Nanobody substitutions against a TonB C-terminal domain-containing protein

The target was a TonB C-terminal domain-containing protein from a Betaproteobacteria bacterium: MAPAPKPAPPPQAVKPAPPAEPVNPLKSMARDAKEYRKDAARHLYNKYPDKVFAGKLPPMLKAVGVIDVVVGPNGQVLELIWARPPRHVPEVMRDIEAMIRQAGPFPAPVNLRRVTYTETWLWHKSGQFQLDTLTEGQN

The starting nanobody, numbered sequentially along the chain: QVQLQESGGGLVQAGGSLRLSCAASGSLINADFSGWYRQAPGKQRELVAVILKRMIAYADSVKGRFTISRDNAKNTVYLQMDSLRPEDTAVYYCNAFFMDGGKYEYWGQGTQVTVSS

This is the structural model for those sequences.
């Protein structure tokens, strides 16, 4: 019986010290939620450059929603709360939630310890988005 | 508290026009969203058109046929509906959302639009 071309990796040895939840090395020096919103929005753009709609948005959008991201002292995503859900497109809601969780940790809010990042997502039918905080406006 | 009241609905033949109005009991100038949704029988409420502070958004299904506007002096949001089709038949709801002071969302009672062949 010939072995597989690439065998599975060997069993991992006794693991090293347990990892703490990841800490985002970037820190936000924001002194209030309004300032933090800019840092958090740029963080999302840096995580998803290929999903950001380039340039000014057309007047037709698939979804517009407002979500609160509760960010802990180490930038961890503690909770997602829809302030204004785009209920007609539950698949977009799931995509936004997944993208936010996968972008964690966010920049640590060193002056706030804990902050709620409220953001409006402007979702184009292509699956690309802009955030209201950083939008380039509209044609 | 803001109260929203729609008017201007009714029966119209396909290809016709209607103008919906949504009068607000208070100022809409600071609304983060104001606009219109609709709900056909047995369907979920869907976006039609909204004014955000820096942009206007439309559902793809009303592309080029509907125009939203807002008169802040009259605290009124309008929806001009042209080239109406039977599939536009729905209850149309006015909506406003304010982020400041507690993230409040307000809805009107709805106005029926019926488009006949």
């Amino acid at each position: 019986m010939a072995p597989a071309p690439k065998p599975a990796p060997p069993p991992q040895a006794v693991k090293p010290a347990p990892p703490a939840e990841p800490v985002n090395p970037l820190k936000s020096m924001a002194r209030d939620a309004k300032e933090y919103r800019k840092d958090a929005a740029r963080h999302l753009y840096n995580k998803y450059p290929d999903k950001v709609f380039a340039g000014k948005l057309p007047p037709m959008l698939k979804a517009v929603g407002v979500i609160d991201v509760v960010v802990g002292p180490n930038g961890q995503v503690l909770e997602l709360i829809w302030a204004r859900p785009p209920r007609h497109v539950p698949e977009v809601m799931r995509d936004i939630e997944a993208m936010i969780r996968q972008a964690g940790p966010f920049p640590a809010p060193v002056n706030l310890r804990r902050v709620t990042y409220t953001e409006t997502w402007l979702w184009h039918k292509s699956g690309q988005f802009q955030l209201d905080t950083l939008t380039e406006g509209q044609n | 508290q803001v109260q929203l009241q729609e008017s201007g609905g009714g029966l119209v033949q396909a290809g016709g026009s209607l103008r919906l109005s949504c009068a607000a009991s208070g100022s809409l100038i600071n609304a983060d969203f104001s606009g219109w949704y609709r709900q056909a029988p047995g369907k979920q409420r869907e976006l039609v058109a909204v004014i955000l502070k820096r942009m206007i958004a439309y559902a793809d299904s009303v592309k080029g046929r509907f125009t939203i506007s807002r008169d802040n002096a009259k605290n009124t949001v309008y929806l001009q509906m042209d080239s109406l089709r039977p599939e536009d038949t729905a209850v149309y709801y006015c909506n406003a959302f304010f982020m400041d002071g507690g993230k409040y969302e307000y809805w009107g009672q709805g106005t029926q639009v019926t488009v006949s062949s």

All structures and outcomes here were computed, and none was measured in an assay.

The first step put arginine in place of the binder's Phe33, aspartate in place of Ile56 and leucine in place of Asn95, a large setback for predicted binding. The variant could not be placed reliably. In the parent, Phe33 lay against the target's Val64, Val66, Arg84 and Thr120, and Asn95 hydrogen-bonded to Arg84. A positive charge probably suited that spot poorly, and leucine's side chain cannot hydrogen-bond.

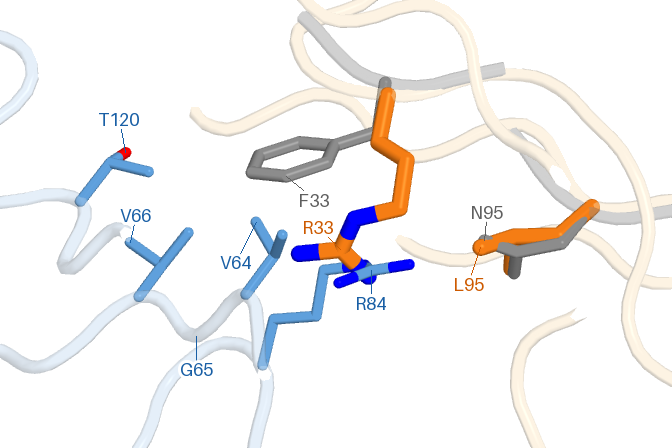
Arginine for Phe33 and leucine for Asn95, laid onto the parent's pose near Val64, Val66 and Arg84, with old side chains gray, new ones orange and target residues blue. In every panel, a dashed line is a polar contact in that particular model; the text goes by what most predictions agree on, which may be fewer bonds.

Glutamine in place of Arg54, leucine in place of Ala57 and tyrosine in place of Asn95 left predicted binding far looser than the parent's. No dependable pose emerged. Glutamine could not keep Arg54's salt bridge to the target's Asp132, and leucine may have crowded the target's Leu61.

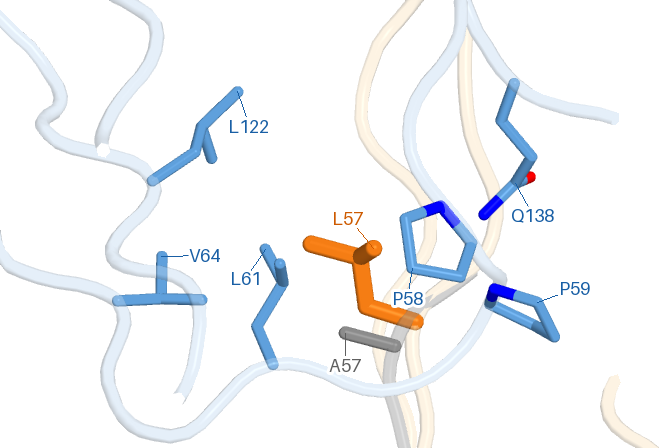
Leucine for Ala57, with the target's Pro59 and Leu61.

Tyrosine in place of Phe33 with lysine in place of Arg54 read as a loss in predicted affinity. Both CDR substitutions were conservative, yet the pose became uncertain, suggesting that a ring at 33 and a positive charge at 54 were not enough.

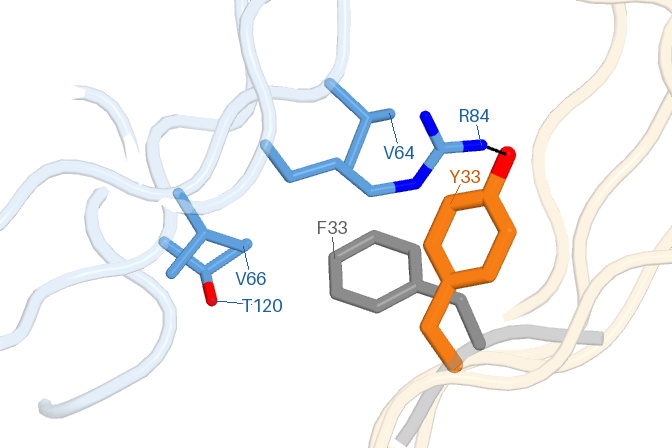
Tyrosine for Phe33, with the target's Val64, Val66 and Arg84.

With asparagine in place of Met55, glutamine in place of Ile56 and methionine in place of Ala57, the modelled complex bound less tightly. In CDR2, Asn55 hydrogen-bonded to the target's Thr135 but gave up methionine's packing on Leu57 and Leu122. Gln56 only grazed Gln138, losing a backbone hydrogen bond. Met57 reached more of the target, apparently without compensating.

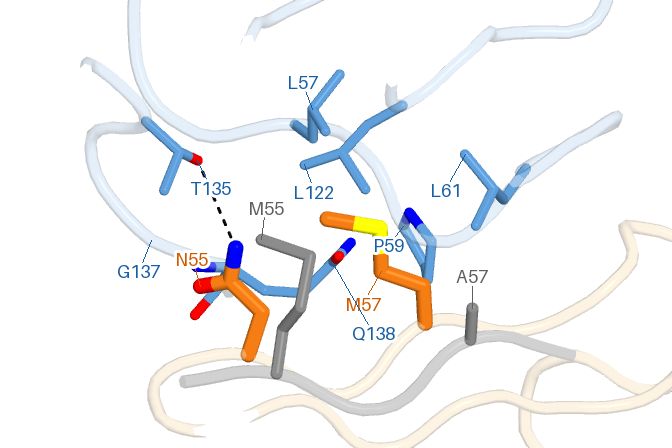
Asparagine for Met55 and methionine for Ala57, with the target's Leu57, Leu61, Thr135 and Gln138.

Adding valine in place of Phe33 and leucine in place of both Phe97 and Met99 was expected to weaken binding. The pose was unresolved. All three original side chains had touched the target's Val66, and both rings had met Arg84, so smaller aliphatic groups perhaps covered these strands less well.

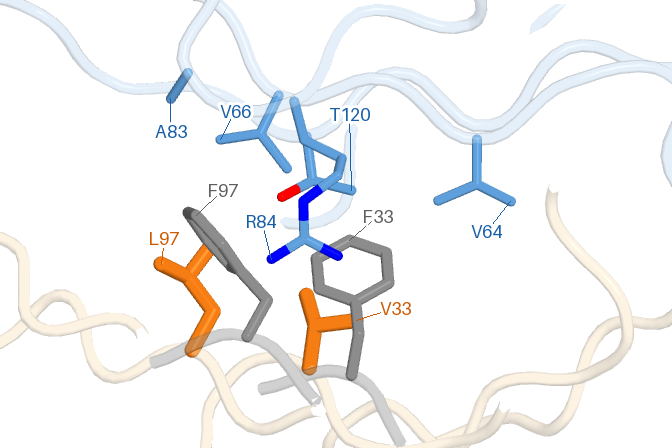
Valine for Phe33 and leucine for Phe97, with the target's Val66, Ala83 and Arg84.

With alanine in place of Phe33 and glutamine in place of both Arg54 and Glu105, the predicted interface became much weaker. No convincing complex formed in the model. The step removed a ring and the charges behind two salt bridges, Arg54's to the target's Asp132 and Glu105's to Arg84.

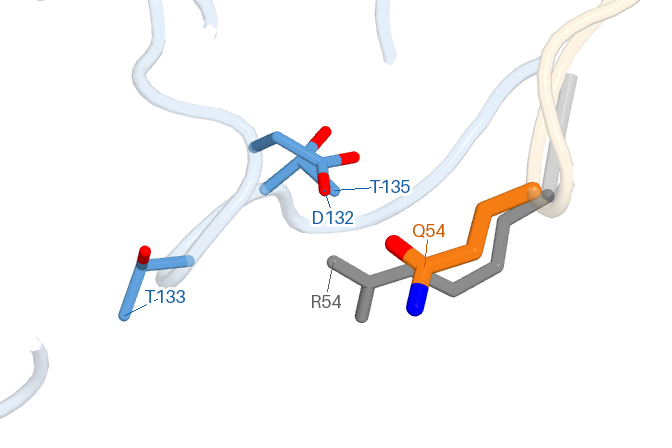
Glutamine for Arg54, laid onto the parent's pose near the target's Asp132 and Thr135.

Tryptophan in place of Tyr58, serine in place of Asn95 and arginine in place of Glu105 set predicted binding back sharply. The binding mode was left undefined. Arg105 would probably repel the target's Arg84, and serine might fall short of it. Tryptophan may also have disturbed Tyr58's backbone pairing with the target's Pro59 and Leu61.

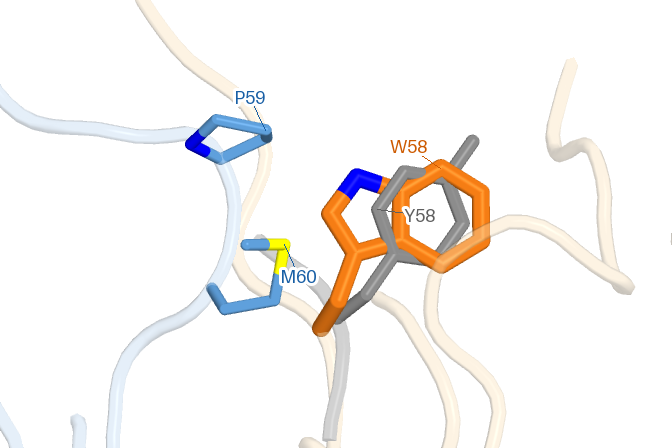
Tryptophan for Tyr58, laid onto the parent's pose near the target's Pro59 and Met60.

Histidine in place of Asp32 with isoleucine in place of Met55 was predicted to tighten binding, and this variant became the parent. In CDR1, His32 hydrogen-bonded to the target's Thr120, where aspartate had made no lasting contact. Ile55 kept only Gln138 of methionine's partners, Phe33 lost Val66 and Thr120, and Arg54 left Asp132 for the Thr135 backbone. The new bond at 32 was a plausible source of the gain, though it was never tested alone.

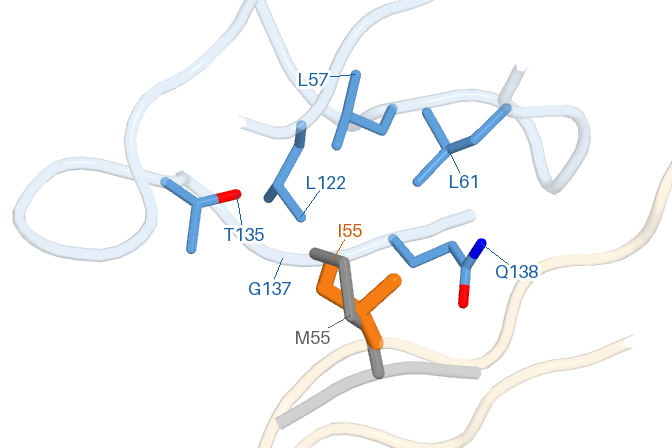
Isoleucine for Met55, with the target's Leu122, Thr135 and Gln138.

Tyrosine in place of Phe33, leucine in place of Arg54 and alanine in place of Phe97 looked like a large loss in predicted affinity. There was no trustworthy pose to inspect. Leucine could not reproduce arginine's side-chain hydrogen bonding, and alanine would leave bare much of Phe97's patch on the target's Val66, Ala83 and Arg84.

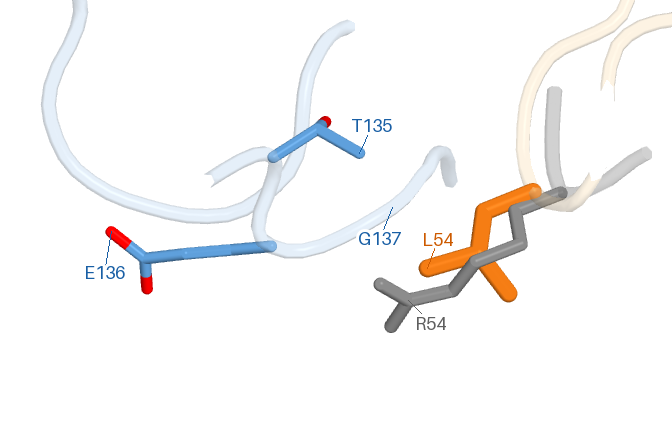
Leucine for Arg54, with the target's Thr135, Glu136 and Gly137.

The complex with asparagine in place of Arg54, histidine in place of Ile55 and tyrosine in place of Phe97 was computed to bind far less tightly. His55 made broad contact, including a hydrogen bond to the target's Thr135. But Asn54 lost its hold on that residue's backbone, Tyr97 lost Ala83, and Glu105 lost a salt bridge to the target's Arg87. Those losses seemed to matter more.

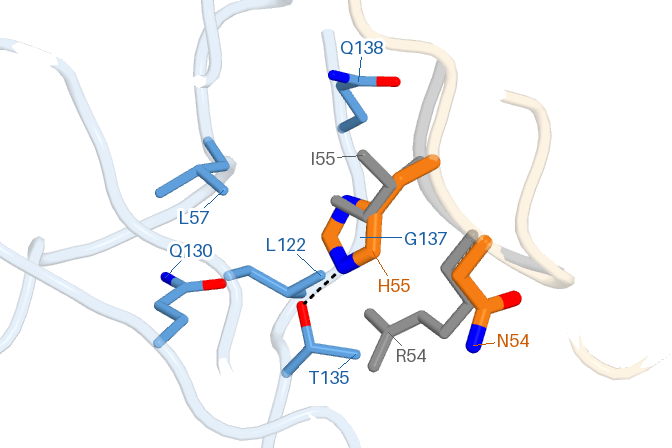
Histidine for Ile55 and asparagine for Arg54 near the target's Leu122, Thr135 and Gln138, with the parent laid onto the new pose.

Adding phenylalanine in place of Leu52 and lysine in place of Ala57 was expected to make binding much weaker. The model settled on no clear arrangement. Leu52 had rested on the target's Leu122 and Ala57 on Leu61, so extra bulk, or a charge beside leucine, may have spoiled a close fit.

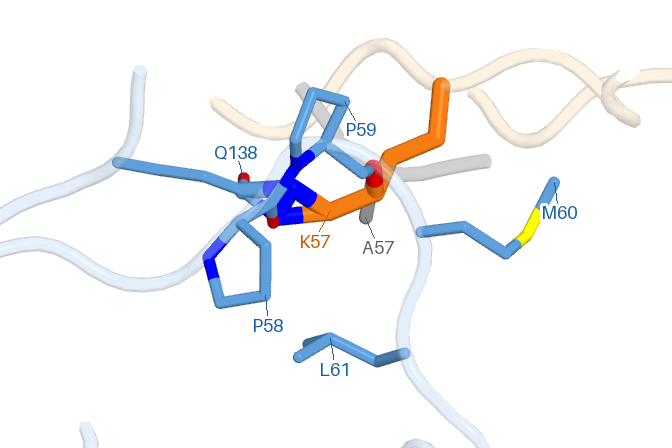
Lysine for Ala57, with the target's Pro59, Met60 and Leu61.

With phenylalanine in place of Arg54 and serine in place of Ala57, the modelled interface weakened. Phe54 traded the hydrogen bond to the target's Thr135 for packing on Gly137. Ser57 gained a bond to the target's Pro58 backbone, but neighbouring Tyr58 lost its pairing with Leu61, perhaps a poor exchange.

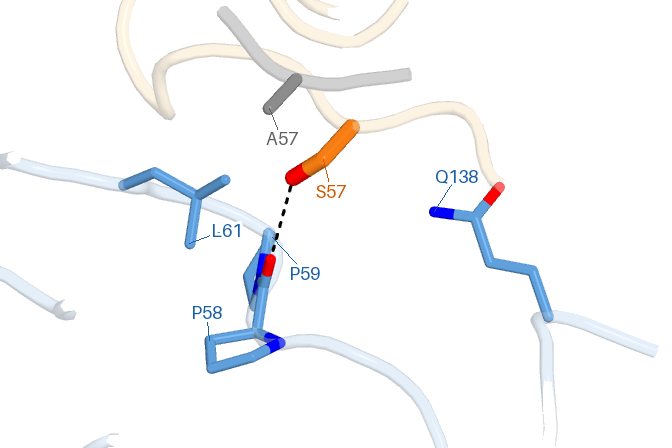
Serine for Ala57, with the target's Pro58, Pro59 and Leu61.

Arginine in place of Ile55, with tyrosine in place of both Phe98 and Lys103, improved predicted binding and was carried forward. Arg55 left the target's Gln138 to lie along Pro59, Leu122 and Thr135 and hydrogen-bond to Gln130, a reasonable use of a long chain with a polar tip. In CDR3, Tyr103 replaced lysine's salt bridge to the target's Asp68 with packing and a hydrogen bond, while position 98 still made no stable contact. The gain came despite losing Tyr58's backbone bond to Pro59 and Glu105's bridge to Arg87.

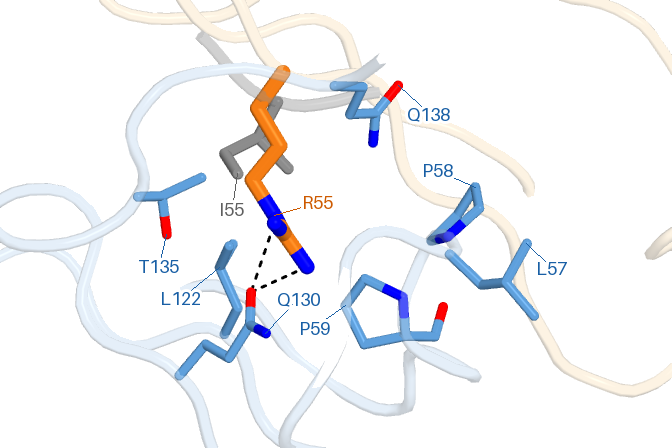
Arginine for Ile55 near the target's Pro59, Leu122, Gln130 and Thr135, with the parent laid onto the new pose.

Leucine in place of Arg55, tyrosine in place of Asn95 and phenylalanine in place of Met99 greatly loosened computed binding. Leu55 lost the bond to the target's Gln130, Tyr95 merely leaned on Arg84, and Phe99 moved from Val66 to Thr118. Phe33 also came off the target's Val64 and Arg84, suggesting that the new rings disturbed packing on the strands.

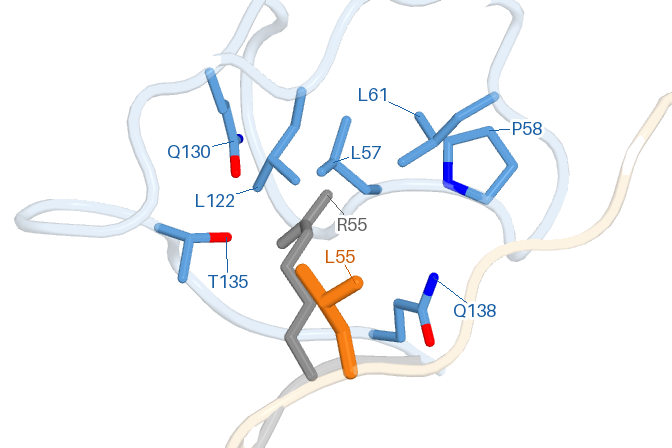
Leucine for Arg55, with the target's Leu122, Gln130 and Gln138.

Serine in place of Ile29, glycine in place of Ala57 and aspartate in place of Glu105 read as a gain in predicted affinity, giving a new parent. The shorter Asp105 kept the salt bridge to the target's Arg84 and also packed against it. Gly57 only brushed the target's Leu61, and position 29 had no persistent contact before or after. The contacts explained little of this gain.

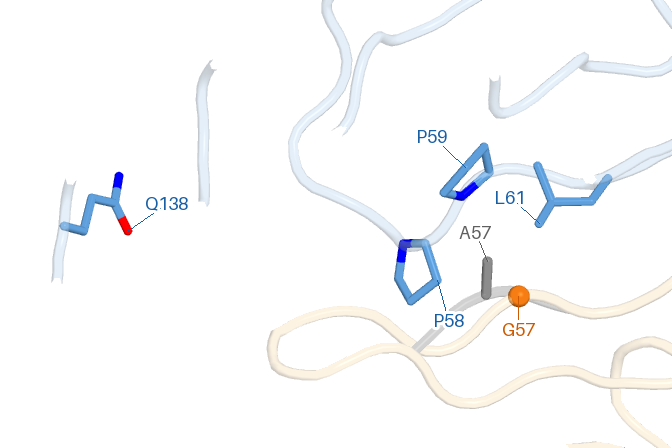
Glycine for Ala57, with the target's Pro59 and Leu61.

With glutamine in place of His32, tyrosine in place of Phe33 and tryptophan in place of Tyr58, the complex was predicted to bind far less tightly. Gln32 and Tyr33 added hydrogen bonds to the target's Asp132 and Arg84, respectively, but the pose shifted. Trp58 lost the backbone pairing with Leu61, and framework Asp60 lost the target's Met60 and Lys125. The new bonds apparently did not repay that displacement.

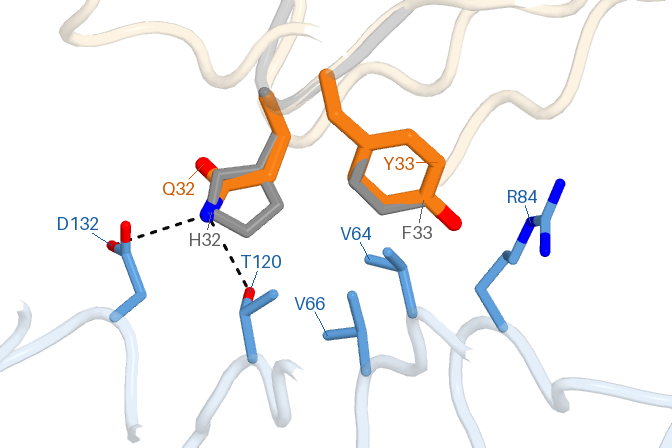
Tyrosine for Phe33 and glutamine for His32 near the target's Arg84, Thr120 and Asp132, with the parent laid onto the new pose.

The best design therefore carried Ser29, His32, Arg55, Gly57, Tyr98, Tyr103 and Asp105. It had a confidently modelled interface and was predicted to bind far better than the start.

Its sequence: QVQLQESGGGLVQAGGSLRLSCAASGSLSNAHFSGWYRQAPGKQRELVAVILKRRIGYADSVKGRFTISRDNAKNTVYLQMDSLRPEDTAVYYCNAFYMDGGYYDYWGQGTQVTVSS

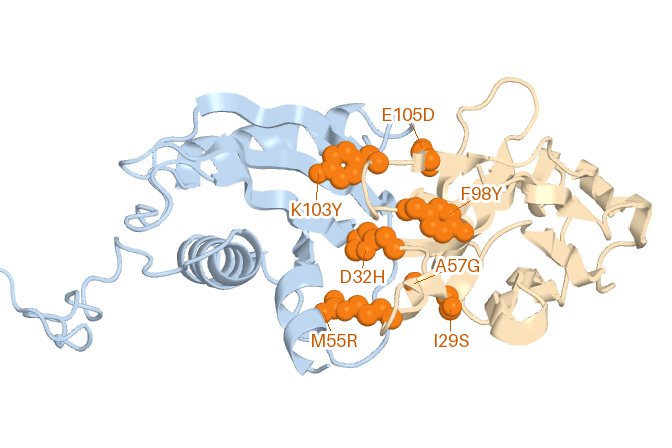
The whole final complex, with the target pale blue, the binder pale orange and side chains that differ from the start as orange spheres.

Substitutions always came in groups, so preferences at single positions remain inferences. On the target's strands, the predictions favored surrounding Arg84 with phenylalanines at binder positions 33 and 97, hydrogen bonds from Tyr37 and Asn95, and an acid at 105. Those rings and Met99 also covered the target's Val64, Val66 and Ala83. At the margins, histidine at 32 suited the target's Thr120, and tyrosine at 103 suited Asp68 and Thr118.

In CDR2, the predictions favored leucine at 52 against the target's Leu122, arginines at 54 and 55 beside Gln138 and Thr135, glycine or alanine at 57, and Tyr58 pairing its backbone with Leu61. Nearby, framework Leu47 covered the target's Leu61 and Ala63, and Asp60 paired with Lys125. The predictions argued against replacing Phe33, Arg54, Asn95 or Phe97, even conservatively, and against enlarging 57, putting tryptophan at 58 or removing the negative charge at 105.